# Nanobody designs against a YegP family protein

The target is a YegP family protein from the Bacteroidota/Chlorobiota group, possibly a single domain of it.

Target sequence: MKNPKFQIYTGANKKVYFRLKSGNGQVVLQSQGYKTKAGAKAGVASVKTHARSVKNFDVKQSKNGKYHFNLISKNKQIVGSSQMYTEKRGCNNGMGAVKKNASSKIEDLT

Starting nanobody, numbered sequentially: QVQLVESGGGLVQVGGSLRLSCVVSGSIFDISEVGWYRQAPGKRREMVADITINGDIDYAGSVKGRFTISRDNAKKTSYLQMNNVKPEDTGVYYCRLDNFGDYWGQGTQVTVSS

All structures and binding effects here are computed, and none has been measured at the bench.

## Design 1: CDR3, position 100

Histidine in place of Phe100 is predicted to leave binding about the same. Both rings lie against the target's Val27, Gln30, Ser82 and Gln83. Histidine adds a hydrogen bond to the Gln83 backbone, with no evident benefit. The starting nanobody remains the running best.

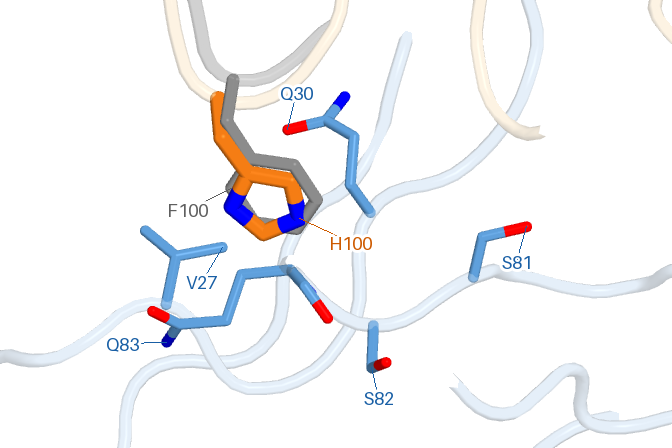
Histidine in place of Phe100 near target Val27, Gln30 and Gln83, with the old side chain gray, the new one orange and target residues blue. The close-ups each come from a single predicted structure, whose polar contacts are dashed; the text follows the consensus of the predictions, so the two can differ.

## Design 2: CDR3, position 100

Tyrosine in place of Phe100 is predicted to strengthen binding. It keeps phenylalanine's contacts, also reaches target Ser81, and hydrogen-bonds to the backbone of Gln30, Ser81 and Gln83. A ring tipped with a hydroxyl seems to suit a site that offers both packing surface and backbone partners. This becomes the running best.

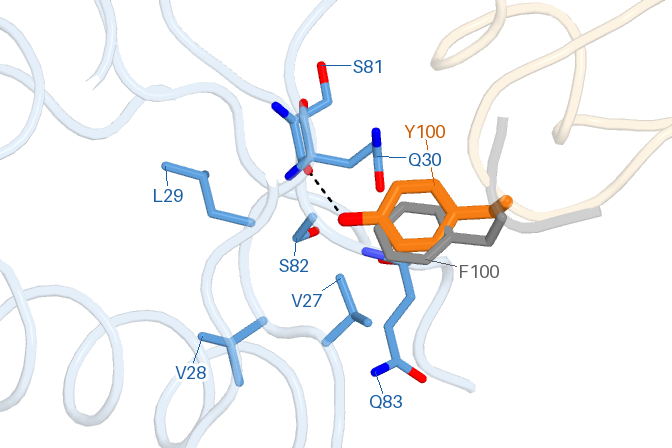
Tyrosine in place of Phe100, with target Val27, Gln30, Ser81 and Gln83.

## Design 3: CDR1, position 33

With aspartate in place of Glu33, predicted binding strengthens. The shorter acid loses the hydrogen bond to target Tyr17 but still contacts Gln32 and bonds to the Gly33 backbone. The binder's Thr52 and Asn54 gain hydrogen bonds to target Gln32, while Ile53 loses its backbone bond there and Asn99 leaves target Gln30. Shortening the side chain may let CDR2 settle better around Gln32. Asp33 joins the running best.

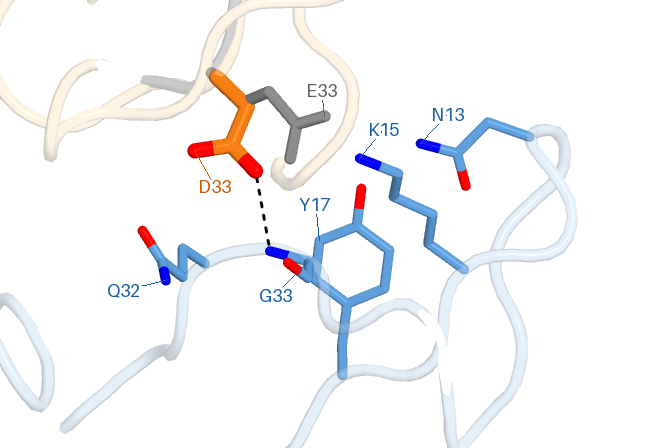
Aspartate in place of Glu33, with target Lys15, Tyr17, Gln32 and Gly33.

## Design 4: CDR1, position 33

Asparagine in place of Asp33 is predicted to weaken binding sharply. Aspartate rests on target Gln32 and bonds to the Gly33 backbone, whereas asparagine only grazes these residues and Tyr17. The two are nearly the same size, which suggests that the charged carboxylate matters. Asp33 stays.

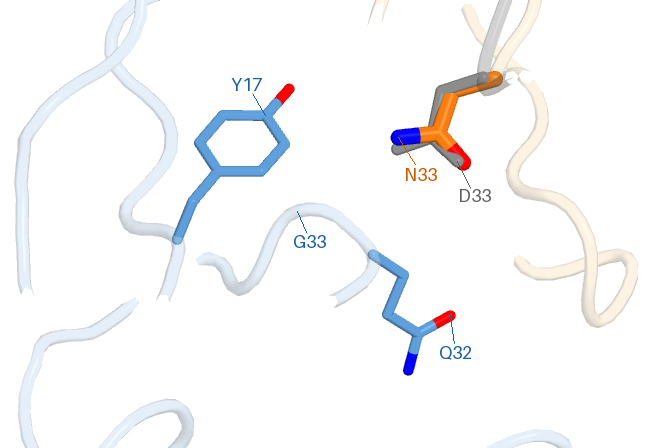
Asparagine in place of Asp33, with target Tyr17, Gln32 and Gly33.

## Design 5: CDR2, position 54

Leucine in place of Asn54 brings a steep fall in predicted binding. Asparagine sits against target Gln32, Gln77 and Ile78, hydrogen-bonding to Gln32 and the Ile78 backbone. Leucine's side chain cannot form such bonds, a plausible cause, although the complex cannot be modelled reliably. The swap is dropped.

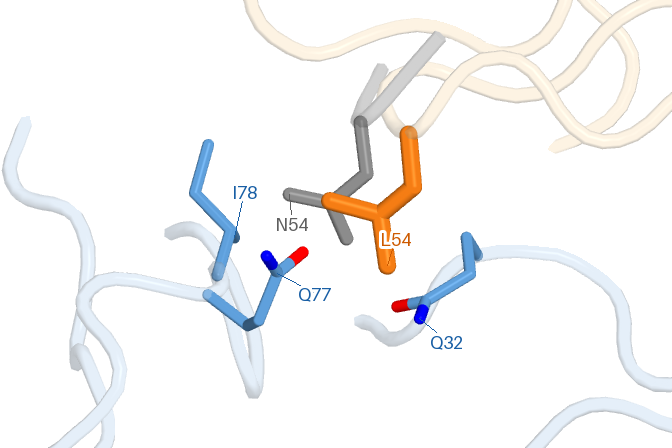
Leucine in place of Asn54, with target Gln32, Gln77 and Ile78.

## Design 6: CDR3, position 99

Glycine in place of Asn99 is predicted to strengthen binding. Asparagine leans on target Tyr17, while glycine merely brushes Tyr9 and Gln30. The gains appear elsewhere: the binder's Asp33 now hydrogen-bonds to target Tyr17, and Asp98 meets target Asn13. Removing the side chain may give these residues room or let the loop relax. Gly99 enters the running best.

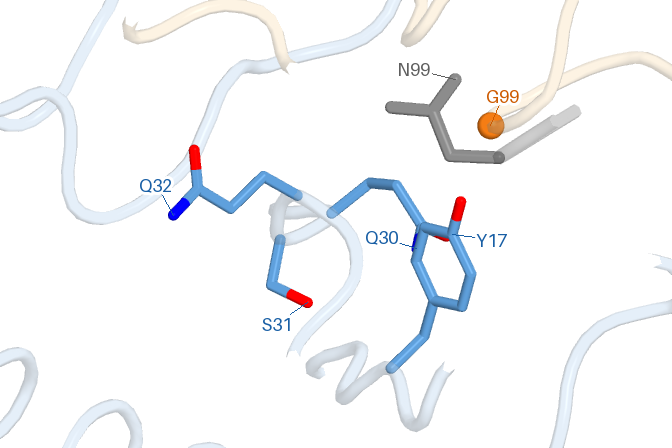
Glycine in place of Asn99, with target Tyr17, Gln30 and Gln32.

## Design 7: CDR3, position 100

Phenylalanine in place of Tyr100 makes little difference to predicted binding. The ring keeps its packing, including target Ser81, but the bonds to the backbone of Gln30, Ser81 and Gln83 disappear. The contacts do not explain why the hydroxyl helps in design 2 yet is dispensable here. The running best keeps Tyr100.

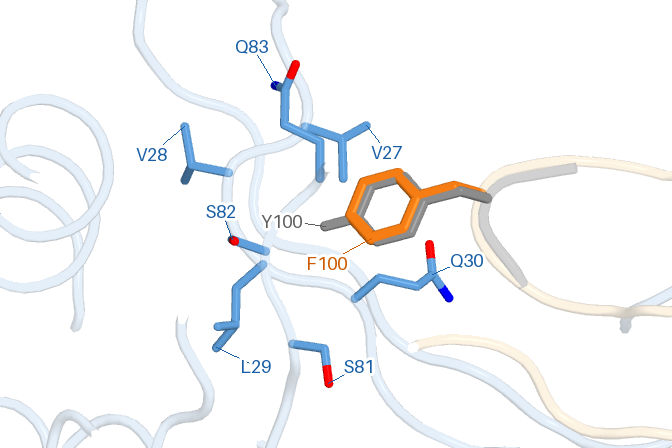
Phenylalanine in place of Tyr100, with target Val27, Gln30, Ser81 and Gln83.

## Design 8: CDR1, position 33

Serine in place of Asp33 is predicted to weaken binding greatly. It loses the bonds to target Tyr17 and the Gly33 backbone and hardly reaches Gln32. The binder's Asp98 takes over the Tyr17 bond but leaves target Asn13, while Asn54 and Asp56 lose contacts with target Gln32. Short and neutral, serine appears unable to hold this network together. Asp33 is retained.

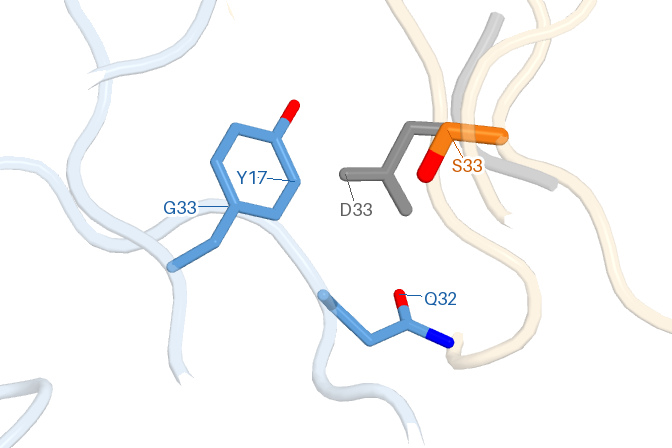
Serine in place of Asp33, with target Tyr17, Gln32 and Gly33.

## Design 9: CDR2, position 54

With glutamate in place of Asn54, predicted binding is far weaker. No dependable pose emerges, so the reason is uncertain. Glutamate is polar, but it is longer and lacks an amide hydrogen to donate, so it probably cannot reproduce asparagine's bonds to target Gln32 and the Ile78 backbone. Asn54 stays.

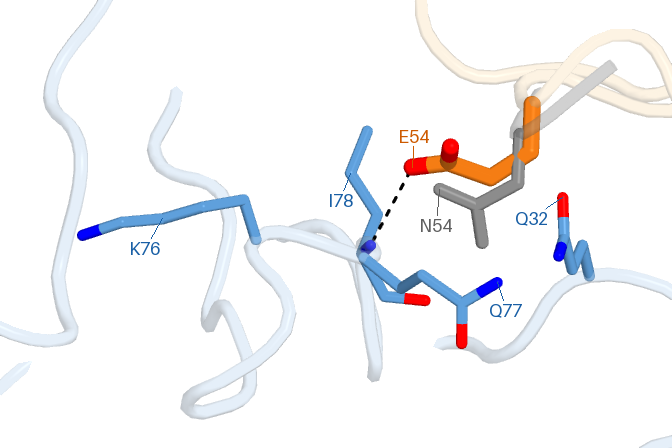
Glutamate in place of Asn54, with target Gln32, Lys76, Gln77 and Ile78.

## Design 10: CDR2, position 54

Leucine in place of Asn54, now alongside Gly99, is again predicted to weaken binding severely. As in design 5, the binder finds no convincing placement. The altered CDR3 apparently cannot make up for the missing amide beside target Gln32 and Ile78. The running best is unchanged.

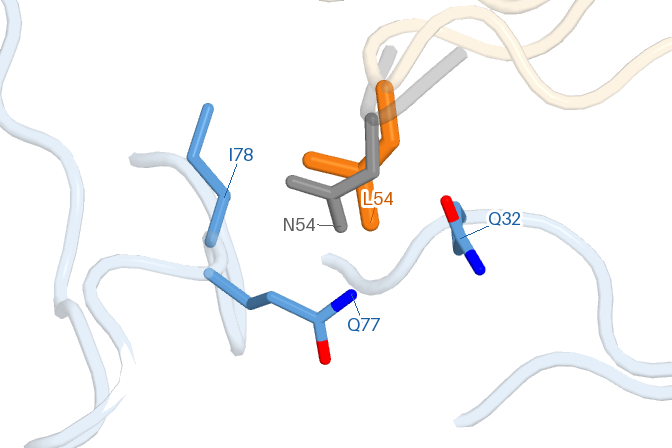
Leucine in place of Asn54, beside target Gln32, Gln77 and Ile78.

## Design 11: CDR2, position 50

Arginine in place of Asp50 causes a large loss in predicted binding. Aspartate forms a salt bridge with target Lys15, and a positive side chain would be expected to repel that lysine. The binder adopts a different pose, in which arginine lies near another positive charge, target Lys2. Asp50 is kept.

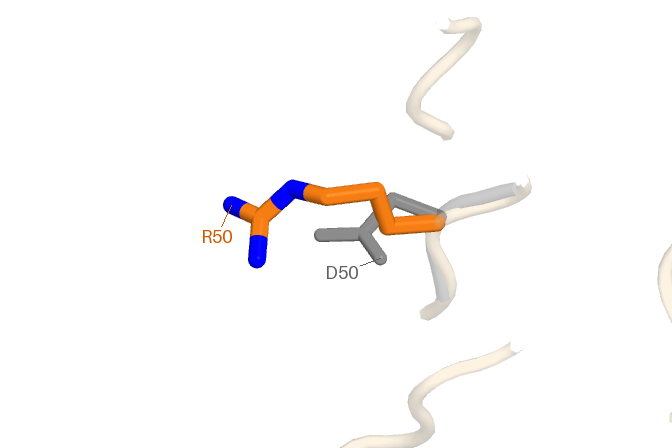
Arginine in place of Asp50, with the old binder laid onto the new pose and no target residue near enough to draw.

## Design 12: CDR1, position 33

Glutamate in place of Asp33 is predicted to weaken binding by a wide margin. It keeps the bond to target Tyr17 and gains a salt bridge with Lys15, but leaves Gln32 and Gly33. The binder's Asp58 loses its own bridge to Lys15, Asn54 stops packing against target Gln32, and Asp98 leaves target Asn13. The longer acid seems to gain its bridge at its neighbors' expense. Asp33 stays.

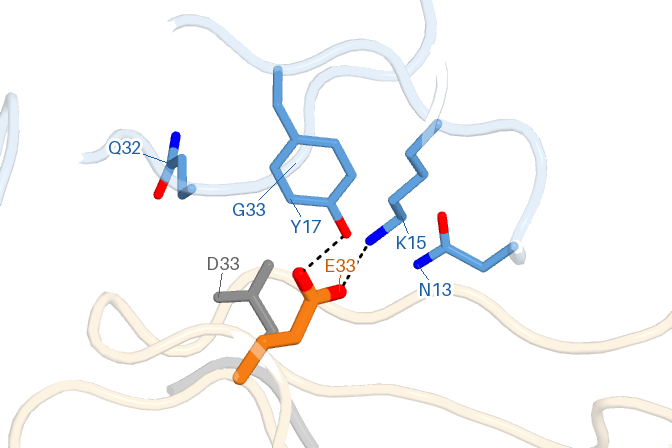
Glutamate in place of Asp33, with target Lys15, Tyr17, Gln32 and Gly33.

## Design 13: CDR1, position 31

With glycine in place of Ile31, predicted binding drops steeply. Isoleucine covers target His68, Ser81, Gln83 and Met84, whereas glycine only skims Ser81. The binder's Ile28 picks up contact with Met84, but Asp56 loses its bond to target Gln32. This patch probably needs a substantial nonpolar side chain to cover it. Ile31 remains.

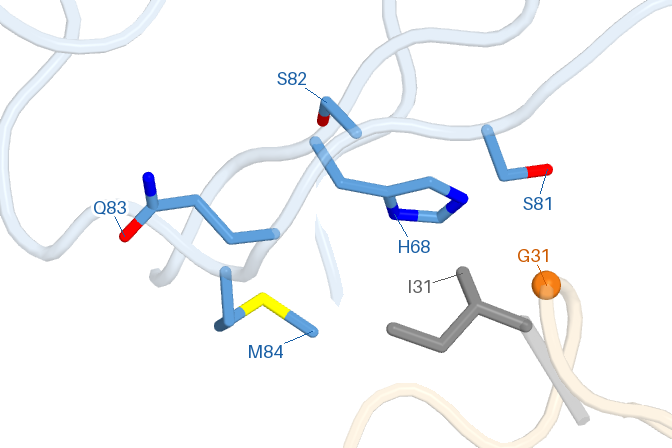
Glycine in place of Ile31, with target His68, Ser81, Gln83 and Met84.

## Design 14: CDR3, position 100

Asparagine in place of Tyr100 is predicted to weaken binding. Tyrosine's broad packing and backbone bonds give way to a faint contact with target Gln30. The binder's Asp50 gains a bond to target Asn13, while Asp58 loses its bridge to target Lys15. Since histidine and phenylalanine are both tolerated, the ring looks like the essential feature. Tyr100 is kept.

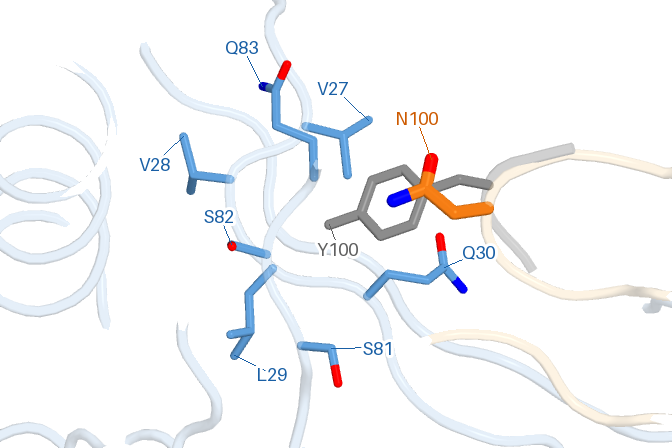
Asparagine in place of Tyr100, with target Val27, Gln30, Ser81 and Gln83.

## Design 15: CDR2, position 54

Tyrosine in place of Asn54 is predicted to weaken binding drastically. Once more there is no trustworthy pose to inspect. The ring may be too large for asparagine's space among target Gln32, Gln77 and Ile78, and like leucine and glutamate it lacks the amide. The swap is dropped.

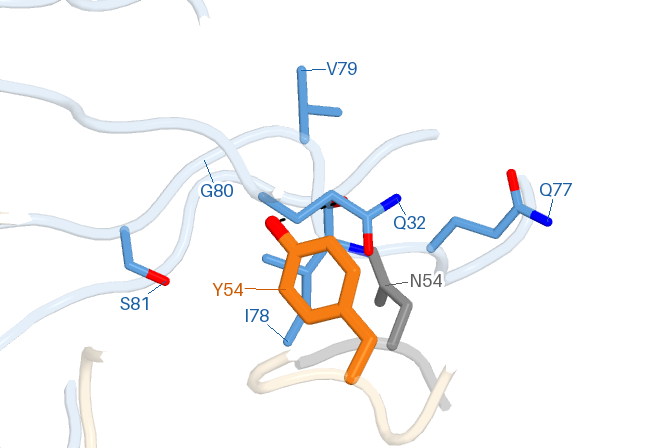
Tyrosine in place of Asn54, with target Gln32, Gln77, Ile78 and Ser81.

## Design 16: CDR3, position 98

Valine in place of Asp98 is predicted to strengthen binding. It gives up a hydrogen bond to target Asn13 but still rests against that residue and now also against Tyr17. The binder's Asp33 gains packing on target Tyr17, Asn54 adds a backbone bond to target Gln32, and Arg96 reaches target Ala12. A compact nonpolar group may suit the Tyr17 ring better than a charge does. This becomes the running best.

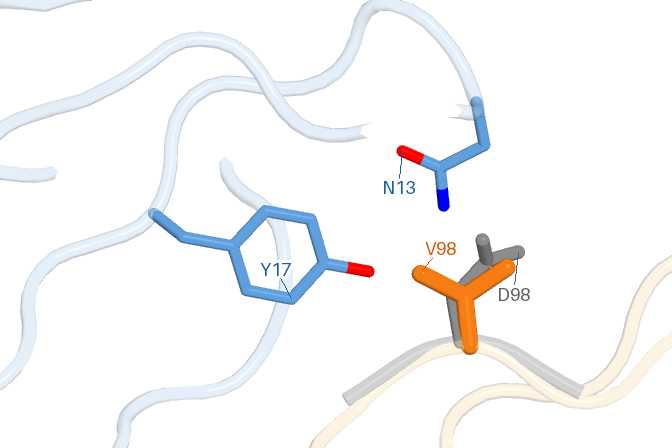
Valine in place of Asp98, with target Asn13 and Tyr17.

## The overall best design

Design 16 is the overall best, carrying Asp33, Val98, Gly99 and Tyr100. Its interface is modelled with confidence, and its predicted binding is far stronger than the starting nanobody's.

Final sequence: QVQLVESGGGLVQVGGSLRLSCVVSGSIFDISDVGWYRQAPGKRREMVADITINGDIDYAGSVKGRFTISRDNAKKTSYLQMNNVKPEDTGVYYCRLVGYGDYWGQGTQVTVSS

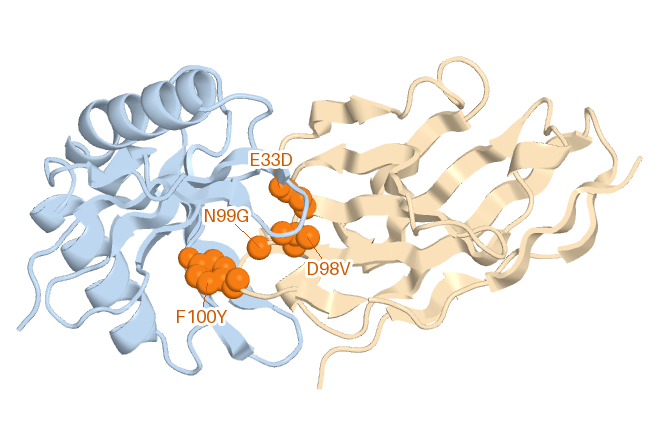
The final complex, with the target pale blue, the binder pale orange and side chains that differ from the start as orange spheres.

## What this target wants from a binder

Around target Tyr17, Gln32 and Ile78, the predictions favor short polar side chains. Binder position 33 prefers aspartate, seemingly for both its length and its charge, and position 54 prefers asparagine over every alternative tried. Target Lys15 is paired with the binder's Asp50 and Asp58, though only position 50 is tested directly.

The target surface from Ser81 to Met84 favors packing, supplied by a bulky nonpolar residue at binder position 31 and an aromatic ring at 100. Tyrosine is a good choice of ring, although its edge over phenylalanine depends on the rest of the binder. Earlier in CDR3, valine at 98 and glycine at 99 are favored near target Tyr17.

The predictions argue against a positive charge at 50, a longer or neutral residue at 33, replacing Asn54, and stripping bulk from 31 or 100. They also suggest judging a new hydrogen bond or salt bridge by what happens to the contacts around it.